# Fitting a minibinder to an Hsp90 activator homologue

The surface covered by this 66-residue minibinder consists of a helical stretch and its neighbouring loops and strands. It belongs to the Activator of Hsp90 ATPase homologue 1/2-like C-terminal domain-containing protein from Pseudomonadota. All structures and effects on binding described here come from a prediction model, not from experiment.

Target: MTERSVQHSTIVIERTYDASPARVFYAWSDKDALLRWINPGGTWDMAYDHFEFRVGGQDISRFGRRGGETYTNRTYYQDIVQDERIVSAGTMDRDGTRIFSGLTTVEFKPSGKGCRMVMTEQGVFLDGGDVPENHQAGWDSMLDSLGNELQRENV

Starting binder: DDSAIESMLADFKLNSARHSFQSIMLKLAKKNKGNKKNQKKIKKLTKEVEALFDAAEELIDELSEQ

Predicted starting complex, target first:
């Protein structure tokens, strides 16, 4: 039987992108952009069941690899300031079991002609289903992918 | 449980390398803007290397299930 536990953690990731705050914010606000960059790996599939980018709106996404577990992310938007800030509450389930819950704040600040983005995620890791080191590695990989998304033309 | 976390971490690390490769190829494409021949070479190599990253990820996932 899985032993019950709660681990609390705060993850802070800062990136400087060669794109304006508005361009970086757009990548967080557009479903097609998100599907291109917010993905755990190249062979992983991801889809949205719902996508409503507004205060009080909800995103529901599912992702997984072939033959593996299905993960479900739910995001509830708590605060949105255009081109400046996104605050959301979220959960992650693995095969129907809650493994993570947290609050994510993303800030988009001018840095010359670019953007200094700061992502802060305060969360709880449940019953060993995920751990902070792994969760941060996933965000680091996706935020590297965001850098590449921002460099692609016409999208 | 620990195996799933370890497999996921390996996929994340592999994909960090993939993203570094992509960054390099994007810069190369920008430097060669307007050169159709070079654009085709860059696109072809990118596609081939991406397929190798996919294959590596699949193998890692397969072996973690044993």
């Amino acid at each position: 039987m899985t032993e019950r536990s709660v681990q609390h953690s705060t993850i802070v990731i800062e990136r400087t992108y060669d794109a304006s705050p508005a361009r970086v914010f757009y990548a967080w606000s557009d479903k097609d952009a998100l599907l291109r960059w917010i993905n755990p790996g190249g062979t992983w599939d991801m889809a949205y069941d719902h996508f409503e980018f507004r205060v009080g709106g909800q995103d529901i996404s599912r992702f997984g690899r072939r033959g593996g577990e299905t993960y479900t992310n739910r995001t509830y938007y708590q605060d949105i300031v255009q081109d400046e800030r996104i605050v959301s509450a979220g959960t992650m389930d693995r095969d129907g079991t809650r493994i993570f819950s947290g609050l994510t704040t993303v800030e988009f600040k001018p840095s010359g002609k670019g953007c200094r983005m700061v992502m802060t995620e305060q969360g709880v890791f449940l019953d060993g289903g995920d751990v902070p080191e792994n969760h941060q590695a996933g965000w680091d990989s996706m935020l590297d992918s965001l850098g590449n998304e921002l460099q692609r033309e016409n999208v | 449980d620990d195996s799933a976390i370890e497999s996921m971490l390996a996929d994340f690390k592999l994909n960090s390398a993939r993203h570094s490769f992509q960054s390099i190829m994007l810069k190369l494409a920008k430097k060669n803007k307007g050169n159709k021949k070079n654009q085709k070479k860059i696109k072809k190599l990118t596609k081939e290397v991406e397929a190798l990253f996919d294959a590596a990820e699949e193998l890692i996932d397969e072996l973690s299930e044993q």

Initially, binder helix 1 runs along the target from V131 to R152, while helix 2 meets target T43, W44 and R65. Each trial makes substitutions in the template, the best binder so far.

## Along the binder's helices and loop

Trial 1 combines M8→N and S23→L, and the model finds the variant much less likely to bind. M8 lies against target W44 and Y71, while S23 grazes target N148. Asparagine may suit those aromatic rings poorly, but the variant has no reliable pose in which to check.

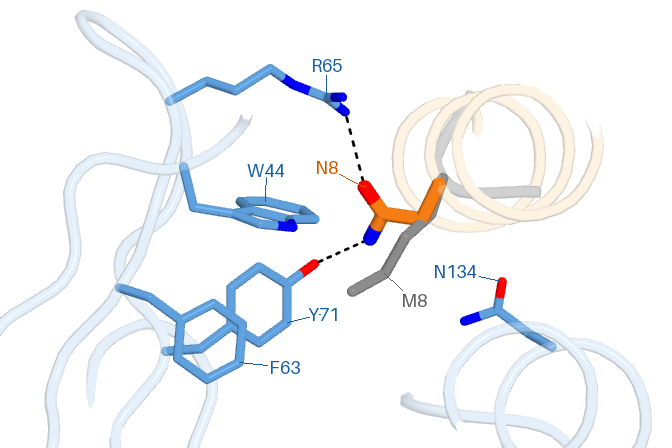
M8→N near target W44 and Y71, with the old side chain gray, the new one orange and target residues blue. Throughout, dashed lines are the polar contacts of just the one model drawn; some don't hold up in repeat predictions, and the text doesn't count them.

In trial 2, N35→S is expected to hurt greatly. This loop residue has no lasting target contact, yet the model can no longer place the binder with confidence. The contacts offer no explanation; the starting interface may simply be fragile.

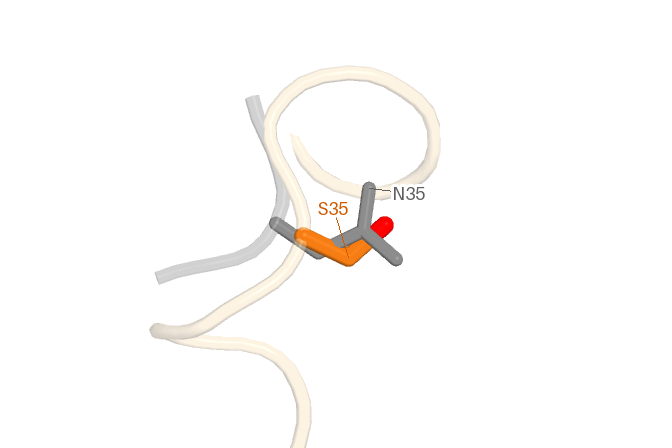
N35→S laid onto the template's pose, with no target residue close enough to draw.

Trial 3 pairs S23→Q with K30→Y, making predicted binding far less likely. The original helix 1 residues only brush target N148 and Q151, respectively, and their larger replacements yield no dependable pose.

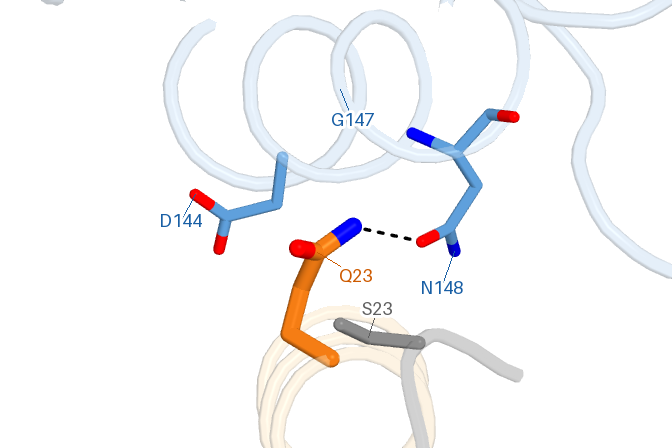
S23→Q beside target D144, G147 and N148.

K30→H alone, in trial 4, is also expected to hurt badly. The pose becomes uncertain, which lysine's glancing contact with target Q151 hardly explains.

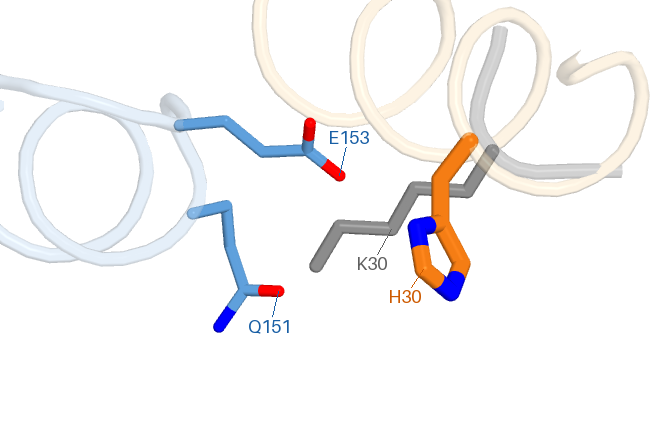
K30→H laid onto the template's pose, near target Q151 and E153.

With L26→W, D54→S, E58→T and E65→D, trial 5 is much less likely to bind, by the model. In the template, L26 rests on target N148 and R152, E58 rests on target T43, and the other two are peripheral. No clear arrangement emerges, so the cause stays open.

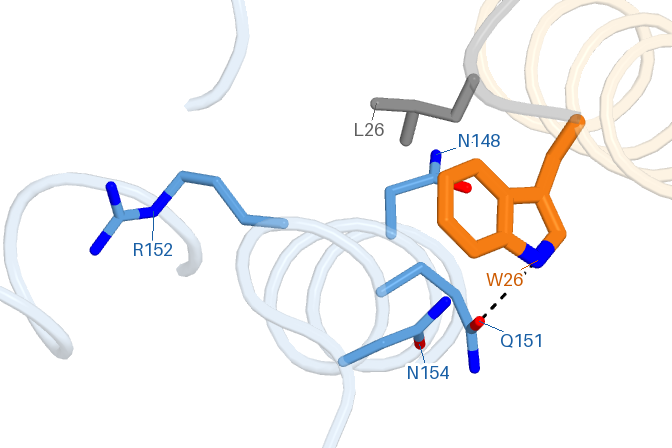
L26→W among target N148, Q151 and R152.

Trial 6 brings L9→F, S23→I, L26→Y and E58→R, together expected to hurt severely. Bulkier side chains now occupy positions that faced target N134, N148, R152 and T43. Crowding is conceivable, but the pose is again too uncertain to tell.

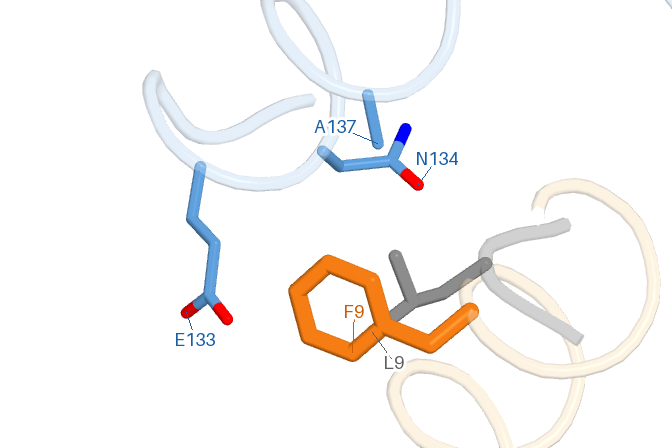
L9→F laid onto the template's pose, beside target E133, N134 and A137.

## The target's helical face

In trial 7, S20→R makes the binder more likely to bind, by the model. Serine has no stable partner, whereas arginine reaches from helix 1 to form a salt bridge with target D144. Binder S16 also gains a hydrogen bond to D144 and packs on target S141, and binder L9 meets target E133. These gains apparently outweigh the loss of binder H19's hydrogen bonds to S141 and binder K33's salt bridge to target E153. The variant becomes the template.

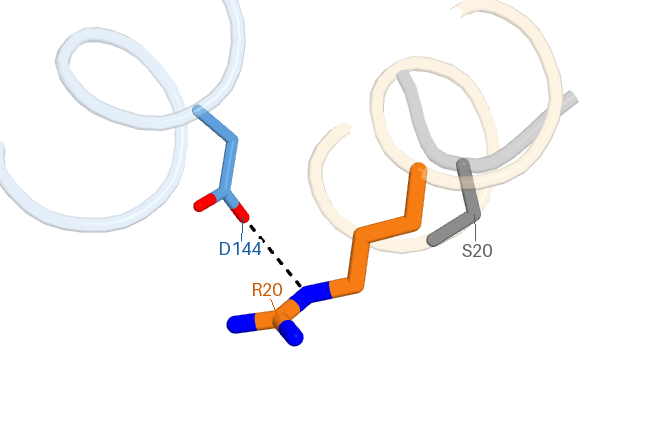
S20→R opposite target D144.

Trial 8 introduces I5→L and T46→D, which are expected to help. Position 5 trades packing on target V131 and N134 for a backbone hydrogen bond to N134, while binder L9 makes the reverse exchange at N134. The start of helix 1 seems to settle differently. Position 46 stays out of contact, although an indirect contribution is possible. Both substitutions are carried forward.

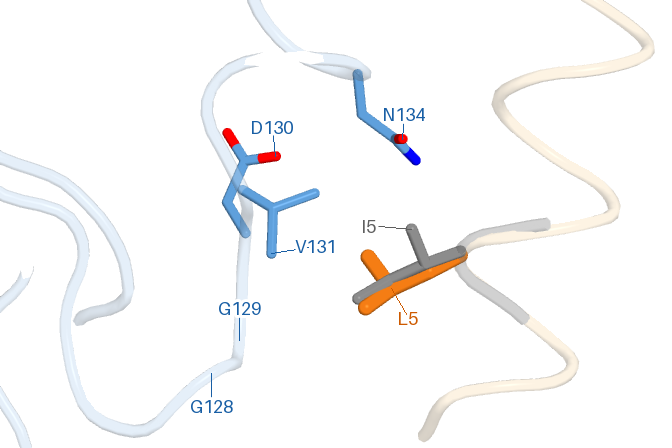
I5→L near target V131 and N134.

## The P40–W44 loop and its surroundings

N15→G and E57→D, in trial 9, lower the predicted likelihood of binding. Binder N15 lies on target P40 and G41, contacts that glycine gives up. In helix 2, E57 packs on target G42 and T43 and hydrogen-bonds to T43, whereas the shorter aspartate only skims G42. Both sides of the grip on this loop loosen, and this trial cannot separate them.

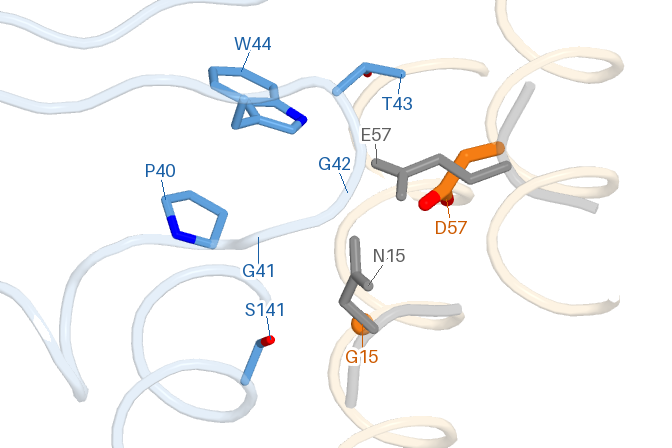
E57→D and N15→G around target P40, G41, G42 and T43.

Trial 10 combines L5→A, L9→A, D11→Y and E58→A, and is expected to hurt considerably. The alanines at 5 and 9 scarcely reach target N134, and position 58 loses its faint contacts. Tyrosine packs on target W44 and R65, but D11's salt bridge and binder S7's hydrogen bond to R65 disappear. Any benefit from the ring seems overwhelmed by the combined losses.

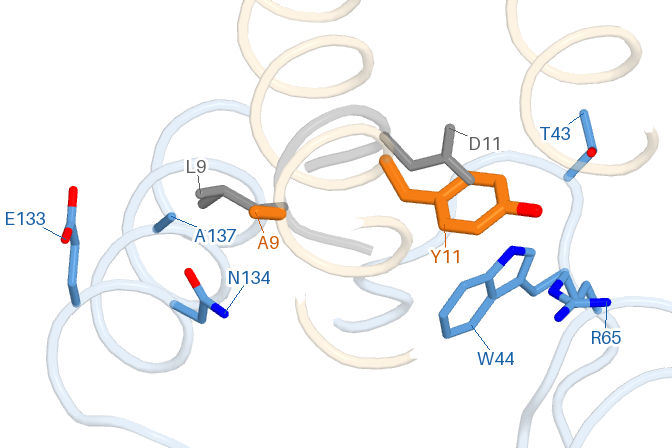
D11→Y and L9→A with target W44, R65, E133 and N134.

For trial 11, F12→I and K27→R leave the binder far less likely to bind, by the model. F12 spans target P40, W44, N134, A137 and G138; isoleucine keeps only A137 and G138. Position 27 merely loses a light touch on target Q151, so the missing ring is the more plausible cause.

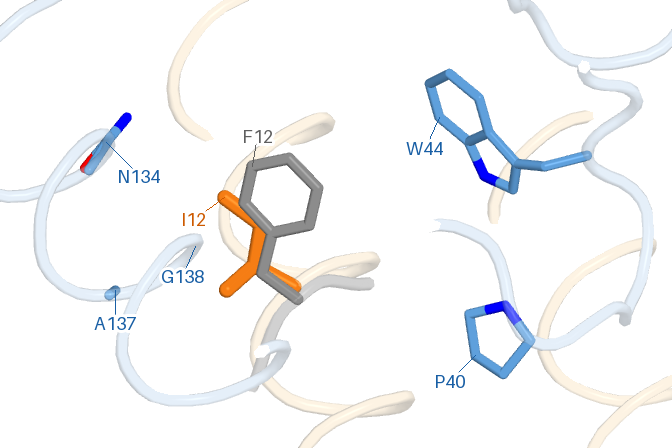
F12→I between target P40, W44, N134, A137 and G138.

## From N148 across to W44

Q22→R, the sole substitution in trial 12, is expected to hurt sharply. Glutamine hydrogen-bonds to target N148, which arginine hardly contacts. A neutral amide probably suits this spot better than a long, positive side chain, especially with target R152 nearby.

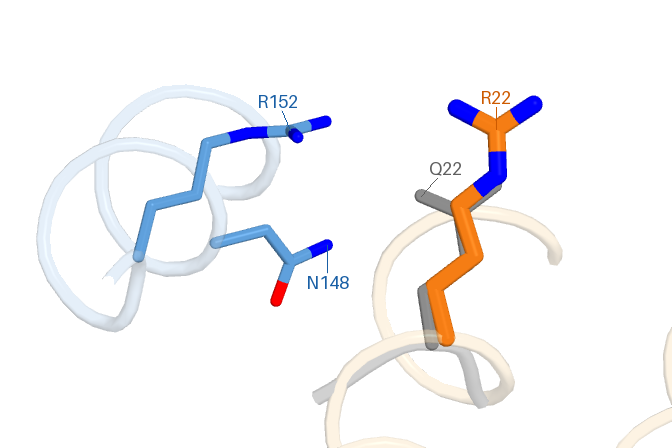
Q22→R near target N148 and R152.

Trial 13 makes D11→F, N15→Q, S23→G and L26→M, and the model judges the result more likely to bind. F11 gives up the salt bridge to target R65 and covers target P40 and W44, taking over from binder F12. Its ring plausibly suits those nonpolar surfaces. Q15 touches the loop only lightly, and binder S7 loses its bond to R65. G23 hydrogen-bonds through its backbone to target N148 and Q151, both already partners of serine. M26 keeps leucine's packing on that pair but releases target R152. All four substitutions enter the template, with none individually credited.

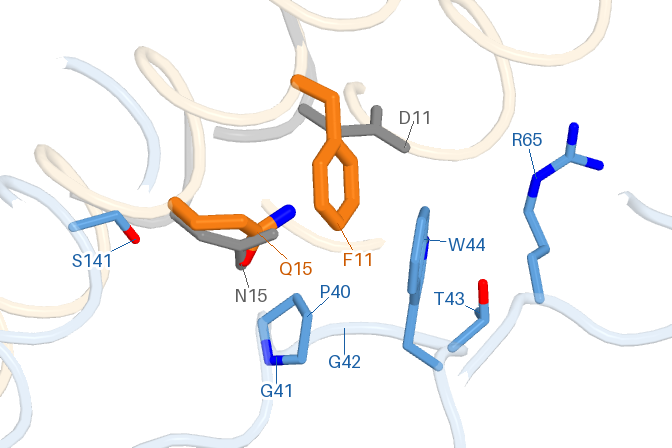
N15→Q and D11→F beside target P40, G41, W44 and R65.

Trial 14 tests E57→D alone and leaves predicted binding about the same, so the template keeps E57. The hydrogen bonds to target T43 vanish, yet appear dispensable here. This points toward N15→G as the problem in trial 9, although the template has since changed.

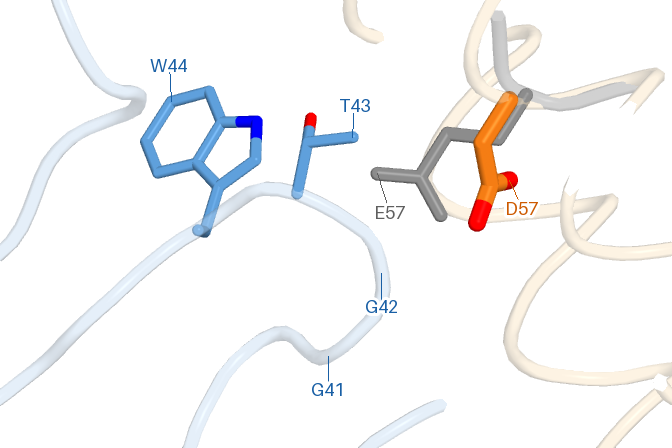
E57→D next to target G42 and T43.

In trial 15, L5→Q, H19→L, K30→E and E65→D are together expected to hurt. Q5 adds a hydrogen bond to the backbone of target G128, and L19 exchanges packing on target D144 for P40. E30 loses lysine's packing and hydrogen bond at target Q151, and position 65 drifts out of contact. Binder M8 also leaves target W44, F11 leaves P40, and G23 loses its bond to target N148. The damage appears spread along helix 1.

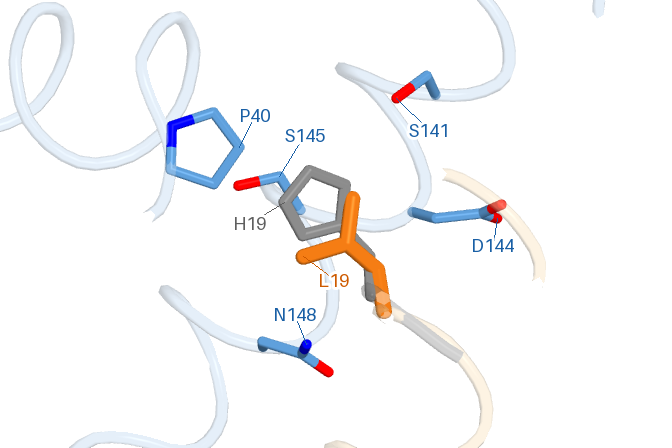
H19→L among target P40, D144, S145 and N148.

## Around Y71 and N134

Trial 16, with M8→R, L9→F, F12→A and E57→D, is much less likely to bind, by the model. R8 retains packing on target W44 and Y71 and adds a salt bridge to target D130, while F9 extends to target A137. A12, however, loses target N134 and G138, and D57 again releases target T43. As in trial 11, removing the ring at 12 is a reasonable suspect, though it is never tested alone.

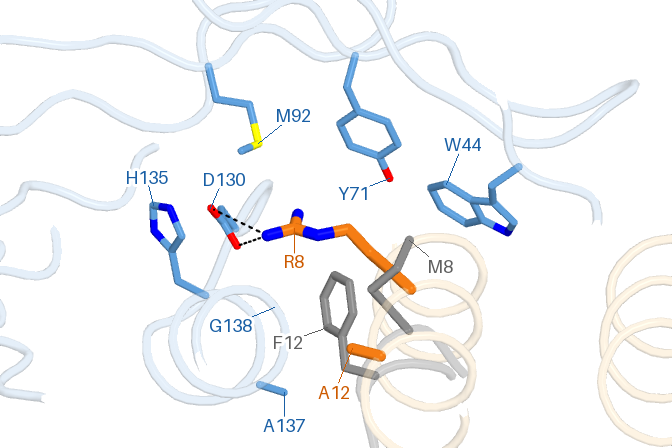
M8→R and F12→A near target W44, Y71, D130, A137 and G138.

L9→N and E65→K, in trial 17, are expected to make little difference, and the template stays. Asparagine gives up packing on target E133 but keeps contact with target N134 and adds a hydrogen bond to it, perhaps an even trade. K65 brings a positive charge near target R65, where glutamate barely made contact.

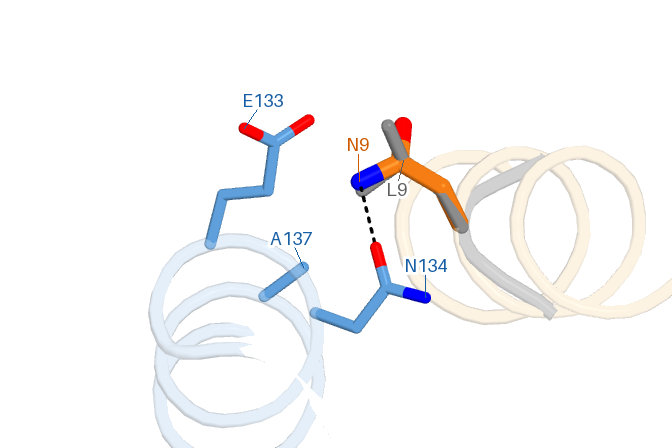
L9→N beside target E133, N134 and A137.

## What this target wants

The best design comes from trial 13 and carries I5→L, D11→F, N15→Q, S20→R, S23→G, L26→M and T46→D. Its interface is confidently modelled, and it is predicted to be far more likely to bind than the starting binder.

Final binder: DDSALESMLAFFKLQSARHRFQGIMMKLAKKNKGNKKNQKKIKKLDKEVEALFDAAEELIDELSEQ

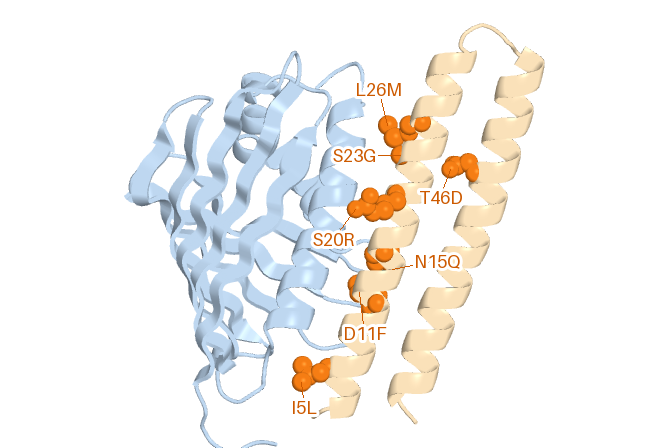
The final complex, with the target pale blue, the binder pale orange and side chains that differ from the start as orange spheres.

The predictions favor an interface carried mainly by helix 1. The clearest evidence supports arginine at binder position 20, opposite target D144, and glutamine at 22, bonded to target N148.

Evidence from combined substitutions supports large nonpolar side chains near the start of the helix: binder L5 on target V131, M8 on W44 and Y71, F11 on P40 and W44, and F12 on N134, A137 and G138. Farther along, the favored design sets binder H19 against target D144 and S145, G23 and M26 against N148 and Q151, and K30 against Q151. Helix 2 adds a salt bridge from D61 to target R65, which no trial tests.

Binder position 9 appears to accept leucine or asparagine, and 57 either acidic residue. The predictions argue against arginine at 22 and, less firmly, against shrinking F12, putting glycine at 15, or trimming both 5 and 9 to alanine.